The starting design was an antibody Fv set against a Thiothrix death-on-curing family toxin, from a type II toxin-antitoxin system.

Target: MMEFVLLTVEDVEYLHEQVLYPGELVGFAGDKSLAGVLARVENRLAYGLLSDVFELAATYAVVLAVGHVFNDGNKRTAFAAMNISLVLNGIEPTFDVMEAADLMVKAAQGHMDEPALAEWLRQQVYPTA

Starting design: VH: EVQLVQSGAEVKKPGESLKISCKASGYNFTYHIIGWVRQMPGKGLEWMGIIEPGKSVIRYSPSFQGQVTISADKSISTAYLQWSSLKASDTAMYYCARQNSTTDDVDYWGQGTLVTVSS VL: DIQMTQSPSSLSASVGDRVTITCQASQDIIDHLNWYQQKPGKAPKLLIYDANTLETGVPSRFSGSGSGTDFTLTISSLQPEDIATYYCQQSRYLNKRTFGQGTKVEIK

The two are predicted to dock like this:
């Protein structure tokens, strides 16, 4: 199986800082653990539950969007993590901006499963004729 | 609505084979891990193992490895637990359990299948 | 294998009492700790996931706390319908999703 490049806690904290607008609050909201959220990705990988980079990226997007670990910018951080995980693993993402925004809202509401998002990502990069 | 409907109670003798089922509905069967949980009479819950039906990934708890077989049939959204040779100590309630795909907790349980093994 | 140890094994309390159940993991599980309620003759029901997050529809008198290896379930004001057995479960290690032995809660 191909080895994936994974995001660290430091990587995601850096992404969080980069996506904030002026006046938004940096840092963690309450008792949620970023390490705990990222461990769910590593766990799935370790047990053979992620078959390709799209499933990896989708998992980052969903666990971060739902995890509510930051005061502000949770959806934007989740989207950034999704994109960066694709890039680090050799995939240049080409998304319809409006669809991506809608899917991140759904993910944050708990209305988007990782497999469904992975399938959408796969279709965006490798559309079928 | 998500539902897990298990096959009916079984009364068996030691040495017989058995396959019990858990039929899922209300969601995409291939998107969620299904686990099996044993509860012996008057005892606590014991995790037996999991299947992820989409990738055919099966993992057993160490104490159940080699003792049972977990499988699934995607075409009918059904997970199975089976024994090749039952023992009296297999007498228990058996639950199937759906794992939340994001948080890994069990969000839906089957109603349970009582298996009684006696001579 | 990972071991989950609950305390106490059983307890009796009066309606309105604060009830505390503890769960200890043999290894660091971060916050991957779930609590389930099982009433007699019924399948278990999820109460809390991620150590401290209430499942939808669970009364606010239930709360969870802890991280690492030591976790607590609290019922702030015990009600008659809370008579049940409560189980902790770790979900950090997928092929070792072990349960605690359970805590039976009864009304005096």
């Amino acid at each position: 199986m191909m080895e994936f490049v994974l995001l660290t806690v430091e990587d995601v904290e850096y992404l969080h800082e980069q996506v904030l607008y002026p006046g938004e609050l940096v840092g963690f909201a309450g008792d949620k653990s970023l390490a705990g959220v990222l461990a769910r990705v590593e766990n799935r990988l370790a047990y053979g539950l992620l078959s390709d980079v799209f499933e990896l990226a989708a998992t980052y997007a969903v666990v971060l969007a739902v995890g509510h670990v930051f005061n502000d910018g949770n959806k934007r951080t989740a989207f950034a993590a999704m994109n960066i995980s694709l890039v680090l693993n050799g995939i240049e993402p080409t998304f319809d901006v409006m669809e991506a925004a809608d899917l991140m809202v759904k993910a944050a509401q708990g209305h988007m499963d990782e497999p469904a998002l992975a399938e959408w990502l796969r279709q965006q990069v490798y559309p079928t004729a | 609505e998500v539902q897990l409907v298990q096959s009916g109670a079984e009364v068996k003798k030691p040495g017989e084979s058995l396959k019990i089922s858990c039929k899922a509905s209300g969601y995409n069967f291939t998107y969620h891990i299904i686990g099996w949980v044993r509860q012996m009479p008057g005892k606590g819950l014991e995790w037996m193992g999991i299947i992820e039906p989409g990738k055919s990934v099966i993992r057993y708890s160490p104490s159940f490895q080699g003792q049972v077989t977990i499988s699934a049939d995607k075409s009918i959204s059904t997970a199975y637990l089976q024994w090749s040779s039952l023992k009296a100590s297999d007498t228990a309630m058996y639950y199937c359990a759906r794992q939340n795909s994001t948080t890994d907790d069990v969000d839906y349980w089957g109603q349970g299948t009582l298996v009684t093994v006696s001579s | 294998d990972i071991q989950m140890t609950q305390s106490p094994s059983s307890l009796s309390a009066s309606v309105g009492d604060r009830v505390t159940i503890t769960c200890q993991a043999s290894q660091d599980i971060i916050d991957h700790l779930n609590w389930y309620q099982q009433k007699p003759g019924k399948a278990p029901k999820l109460l809390i996931y991620d150590a401290n997050t209430l499942e939808t529809g669970v009364p606010s008198r239930f709360s969870g706390s802890g991280s690492g290896t030591d976790f607590t379930l609290t019922i702030s004001s015990l009600q008659p319908e809370d008579i049940a057995t409560y189980y902790c479960q770790q979900s950090r290690y997928l092929n070792k999703r072990t349960f605690g032995q359970g805590t039976k809660v009864e009304i005096k």

Numbering is sequential along each chain, and antibody residues are marked heavy or light; all others are the target's. Heavy CDR3 met Arg40, Arg44 and Glu114, heavy CDR2 covered Leu49, and the light chain lay along the stretch from Lys32 to Tyr47. All structures and binding effects here are model predictions, not experimental findings.

## Trial 1: light Tyr93His

Light Tyr93 grazed Asn43 and Tyr47. The prediction for histidine was flat binding, so the start remained the baseline. Histidine only brushed Tyr47, suggesting that neither ring contributed much.

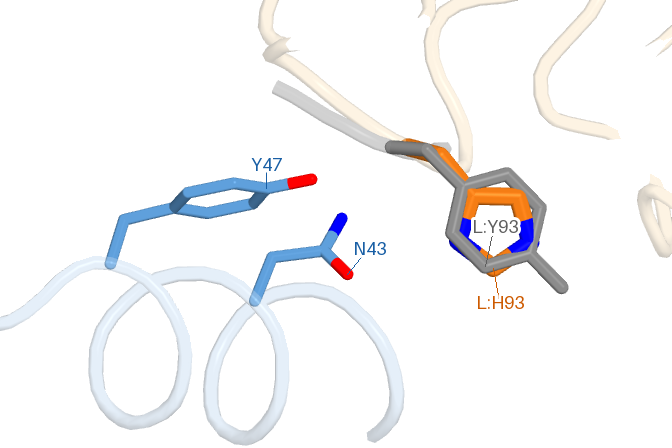
Light Tyr93His near Asn43 and Tyr47, with the old side chain gray, the new one orange and target residues blue. In every panel, a dashed line is a polar contact in that particular model; a bond that most other predictions lack is treated as absent in the text.

## Trial 2: light Ile30Tyr

Light Ile30 rested on Gly36. With tyrosine, predicted binding went up, and this variant became the baseline. The ring covered Ala35, Gly36 and Ala39. Such small residues leave a helix face open, and a broad ring probably covered it better.

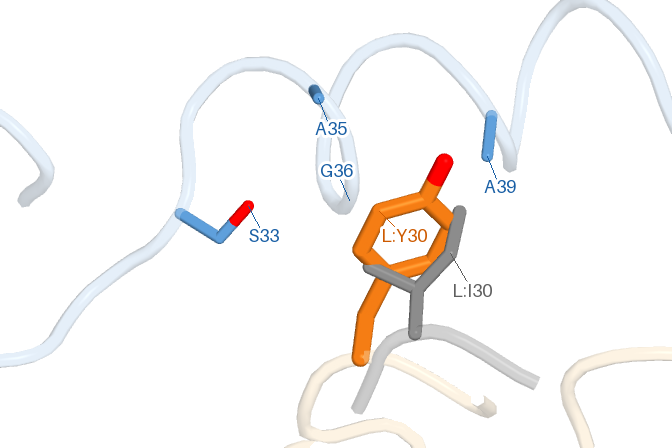
Light Ile30Tyr beside Ala35, Gly36 and Ala39.

## Trial 3: heavy Glu52His, light Thr53Asp, light Asn95Asp

Heavy Glu52 lay against Leu49, light Thr53 grazed Lys32, and light Asn95 packed against and hydrogen-bonded to Tyr47. Under these changes, the modelled interface became stronger, and all three were carried forward.

Light Asp53 formed a salt bridge with Lys32, while the other two kept their contacts. Heavy Lys55 swapped a hydrogen bond to the Leu49 backbone for one to Ser51, and heavy Arg59 lost its bond to the Tyr47 backbone. The new charge pair plausibly helped, but no change was tested alone.

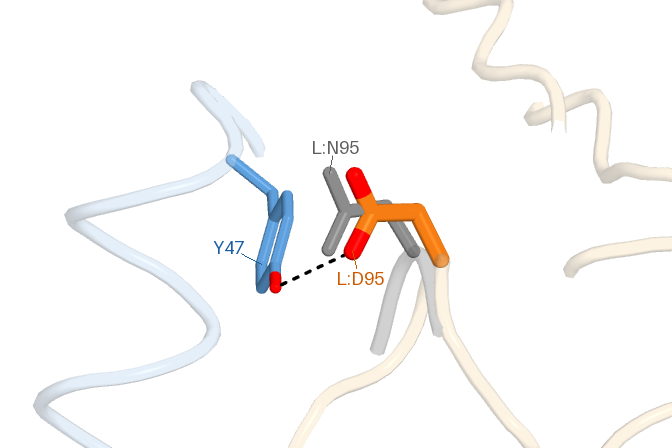
Light Asn95Asp beside Tyr47.

## Trial 4: heavy Arg59Tyr, light Asp53Phe

Heavy Arg59 scarcely reached Tyr47, and light Asp53 paired with Lys32. The variant's affinity was estimated to be close to that of the baseline, which stood. Heavy Tyr59 leaned on Tyr47, light Phe53 met Lys32 and His68, and heavy Ser101 gained a hydrogen bond to Asp113. These additions may have offset the lost salt bridge.

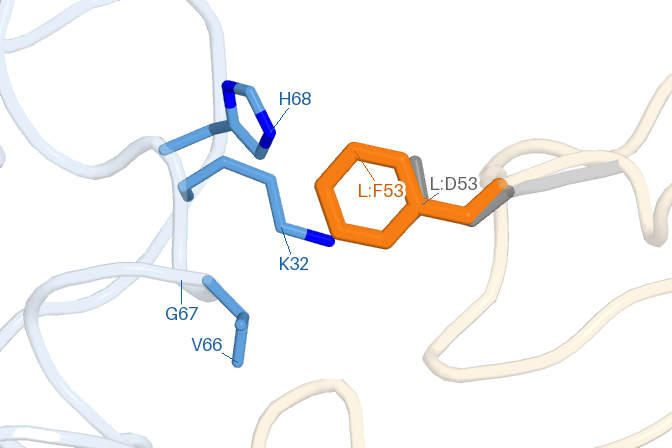
Light Asp53Phe near Lys32 and His68.

## Trial 5: heavy Tyr31Phe

Heavy Tyr31 sat against Pro115 and Ala116. As a result of the change, predicted affinity was neither gained nor lost, and tyrosine stayed. Phenylalanine made the same contacts, so the hydroxyl seemed dispensable.

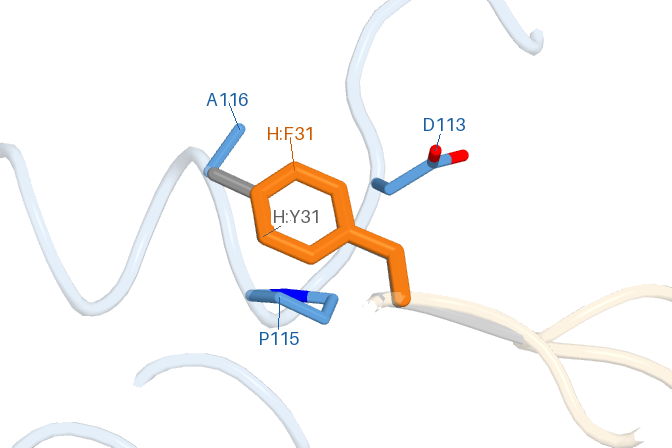
Heavy Tyr31Phe beside Pro115 and Ala116.

## Trial 6: heavy Ile33Val, light Tyr30Gly

Heavy Ile33 brushed Leu49, while light Tyr30 covered Ala35, Gly36 and Ala39. The computed call was that binding was down, and both changes were dropped. Heavy Val33 still brushed Leu49, but light Gly30 had no lasting contact, and light Asp31 lost a salt bridge with Lys32. Uncovering the helix was the likelier cause, though it was not isolated.

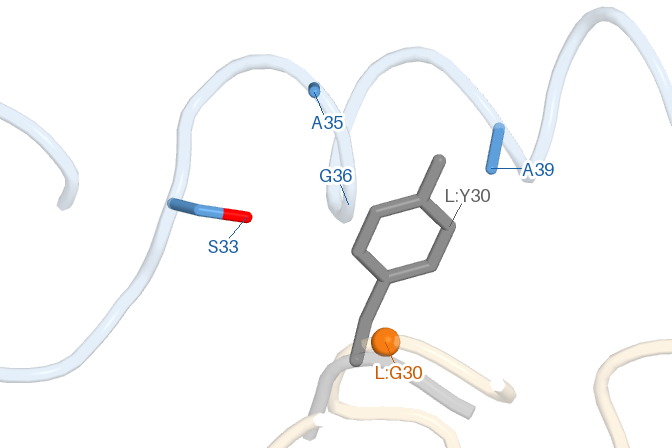
Light Tyr30Gly near Ala35, Gly36 and Ala39.

## Trial 7: heavy Thr102Arg, heavy Asp104Val, light Leu94Pro

Heavy Thr102 touched Val62 and Val63 and hydrogen-bonded to Glu114 and, through its backbone, Arg44. Heavy Asp104 formed salt bridges with Arg40 and Arg44, and light Leu94 rested on Tyr47. Predicted binding went down sharply, and the baseline held.

Heavy Arg102 reached Gly110 but gave up Glu114 and Val63, heavy Val104 merely grazed Arg40, and light Pro94 met Asn43 and Tyr47. Depriving the target's arginines of their acidic partner was probably costly, although the other changes may have contributed.

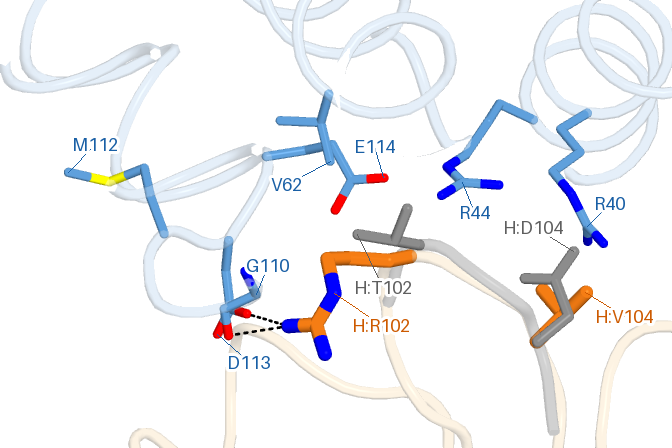
Heavy Thr102Arg and Asp104Val among Arg40, Arg44, Val62, Gly110 and Glu114.

## Trial 8: light His32Phe, light Arg92Lys

Light His32 lay against Gly36 and Arg40, hydrogen-bonding to the Gly36 backbone. Light Arg92 bonded to Asn43 through both backbone and side chain. The modelled interface became neither stronger nor weaker, so neither change was kept.

Both side-chain hydrogen bonds vanished, and light Asp31 traded its Lys32 salt bridge for packing there and a bond to the Ser33 backbone. The ring packing and the backbone bond to Asn43 survived, and perhaps mattered more.

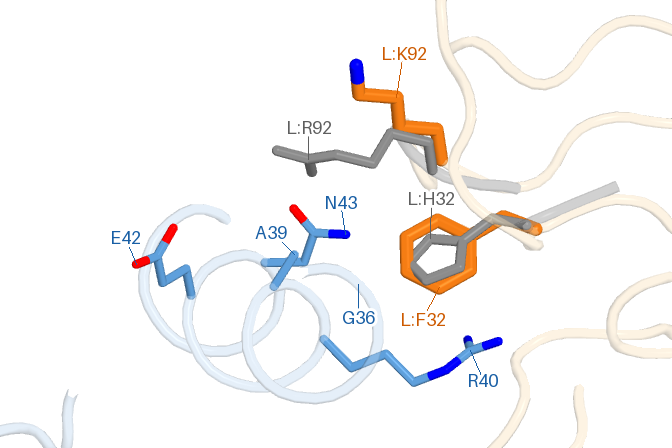
Light His32Phe and Arg92Lys near Gly36, Arg40 and Asn43.

## Trial 9: heavy Asp104Gln

Heavy Asp104 paired with Arg40 and Arg44. The glutamine variant's affinity was estimated to be far below the baseline's, and it was discarded. The antibody shifted, leaving heavy Gln104 in faint contact with Asn83 and Ile84, and light Arg92 lost a hydrogen bond to Asn43. Glutamine is polar but neutral, so this lone change suggested that the negative charge anchored the pose.

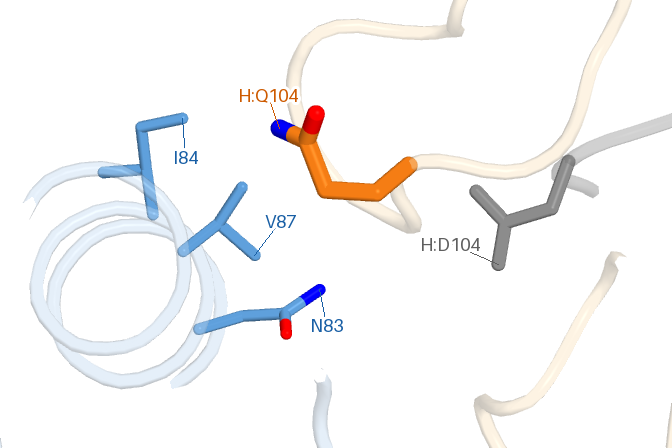
Heavy Asp104Gln near Asn83 and Ile84, with the old binder laid onto the new pose.

## Trial 10: heavy Tyr31Phe, heavy Arg59Phe

Heavy Tyr31 rested on Pro115 and Ala116, and heavy Arg59 skimmed Tyr47. The pair brought no real gain or loss in predicted affinity, leaving the baseline in place. Heavy Phe31 kept its contacts and heavy Phe59 settled against Tyr47, where an extra ring apparently added little.

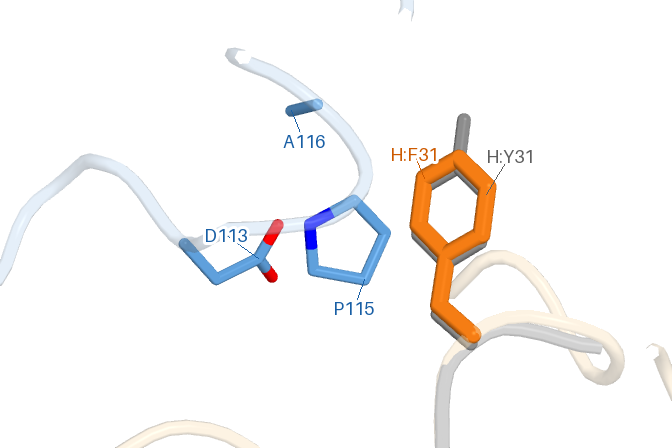
Heavy Tyr31Phe with Asp113, Pro115 and Ala116.

## Trial 11: light Asp50Ser

Light Asp50 formed a salt bridge with Arg40, and its backbone bonded to Lys32. The prediction was flat binding, and aspartate stayed. Serine kept the backbone bond and hydrogen-bonded to Arg40, while light His32 lost its packing against Gly36. This charge seemed optional, perhaps because heavy Asp104 also paired with Arg40.

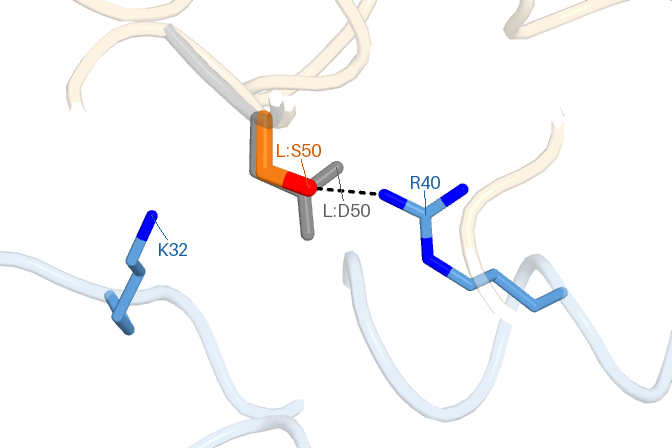
Light Asp50Ser beside Lys32 and Arg40.

## Trial 12: heavy Asn28Ile, heavy Tyr31His

Heavy Asn28 had no consistent target contact, and heavy Tyr31 lay on Pro115 and Ala116. Computed binding went up, and both changes entered the baseline.

Heavy His31 packed against Asp113 and Pro115 and hydrogen-bonded to Asp113, while heavy Arg59 settled onto Tyr47. A compact hydrogen-bond donor plausibly suited this acidic neighbour. Heavy Ile28 still made no lasting contact, but an indirect contribution could not be excluded.

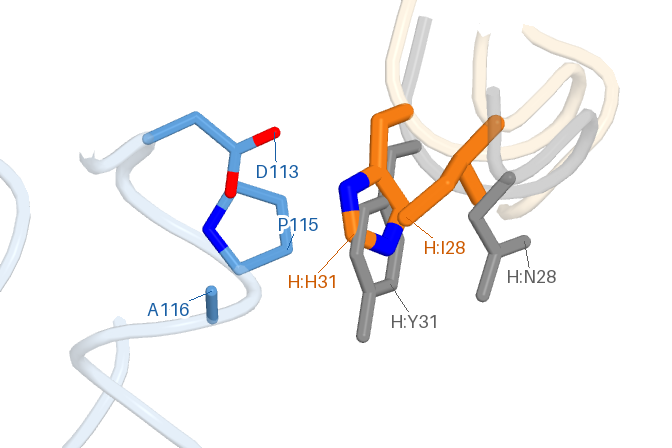
Heavy Tyr31His and Asn28Ile, shown with Asp113, Pro115 and Ala116.

## Trial 13: light Asp50Arg, light Leu94Tyr

Light Asp50 engaged Lys32 and Arg40, and light Leu94 touched Asn43 and Tyr47. Under these changes, the predicted interface was about as strong as before, and neither was adopted.

Light Tyr94 extended its packing to Arg44 and Leu49 and hydrogen-bonded to Arg44 and Tyr47. Light Arg50 bonded to the Val66 backbone but lost the salt bridge and put positive charge near Lys32, while light His32 stopped packing against Gly36. Gains and penalties may have cancelled.

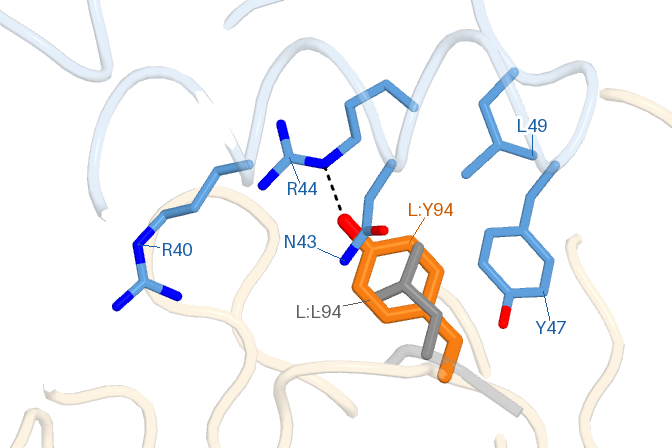
Light Leu94Tyr among Asn43, Arg44, Tyr47 and Leu49.

## Trial 14: heavy Ile33Trp, light Tyr30Leu, light Asp31Phe

Heavy Ile33 grazed Leu49, light Tyr30 covered Ala35, Gly36 and Ala39, and light Asp31 skimmed the target's Asp31, Lys32 and Ser33. Estimated affinity was close to that of the baseline, which was retained.

Light Leu30 touched only Gly36, but light Phe31 met Lys32, Gly36 and Val37, and heavy Trp33 met Tyr47 and Leu49. Heavy CDR3 rearranged its Arg40 contacts, heavy Ser101 lost its bond to Glu114, and heavy Val57 left Leu49. The new rings may have compensated for these losses.

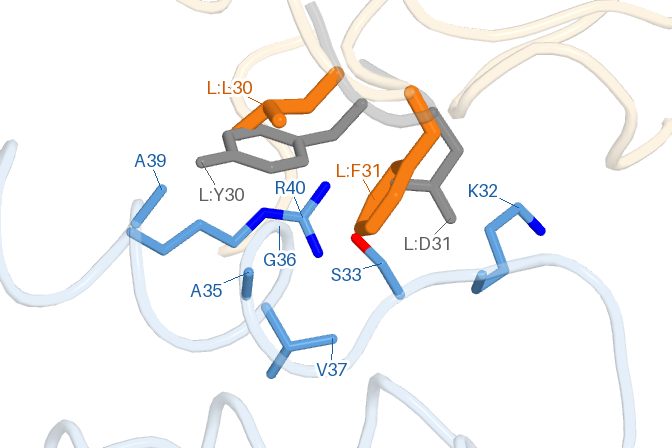
Light Asp31Phe and Tyr30Leu near Lys32, Gly36 and Val37.

## What the predictions favored

The best design came from trial 12 and was predicted to bind far better than the start. It carried heavy Asn28Ile, Tyr31His and Glu52His, with light Ile30Tyr, Thr53Asp and Asn95Asp.

Final design: VH: EVQLVQSGAEVKKPGESLKISCKASGYIFTHHIIGWVRQMPGKGLEWMGIIHPGKSVIRYSPSFQGQVTISADKSISTAYLQWSSLKASDTAMYYCARQNSTTDDVDYWGQGTLVTVSS VL: DIQMTQSPSSLSASVGDRVTITCQASQDIYDHLNWYQQKPGKAPKLLIYDANDLETGVPSRFSGSGSGTDFTLTISSLQPEDIATYYCQQSRYLDKRTFGQGTKVEIK

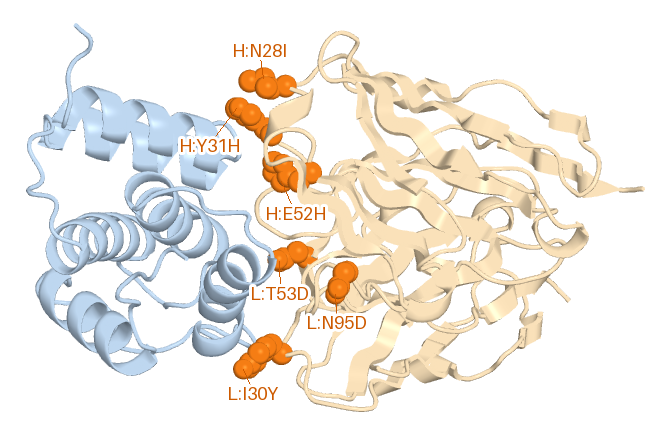
The final complex, with the target pale blue, the binder pale orange and side chains that differ from the start as orange spheres.

Above all, the predictions favored aspartate at heavy 104, facing Arg40 and Arg44. Nearby, small hydroxyl-bearing residues at heavy 101 and 102 bonded to Glu114, while heavy CDR2 covered Leu49 and light CDR3 held Asn43 and Tyr47. A broad ring at light 30, over Ala35, Gly36 and Ala39, was the only gain traced to a single change. Histidine at heavy 31 near Asp113 and an acid at light 53 near Lys32 were favored only alongside other changes.

The predictions argued against neutralizing heavy 104 and, less directly, against leaving the helix around Gly36 uncovered. Extra aromatic packing elsewhere, always tried in combination, brought no net predicted gain.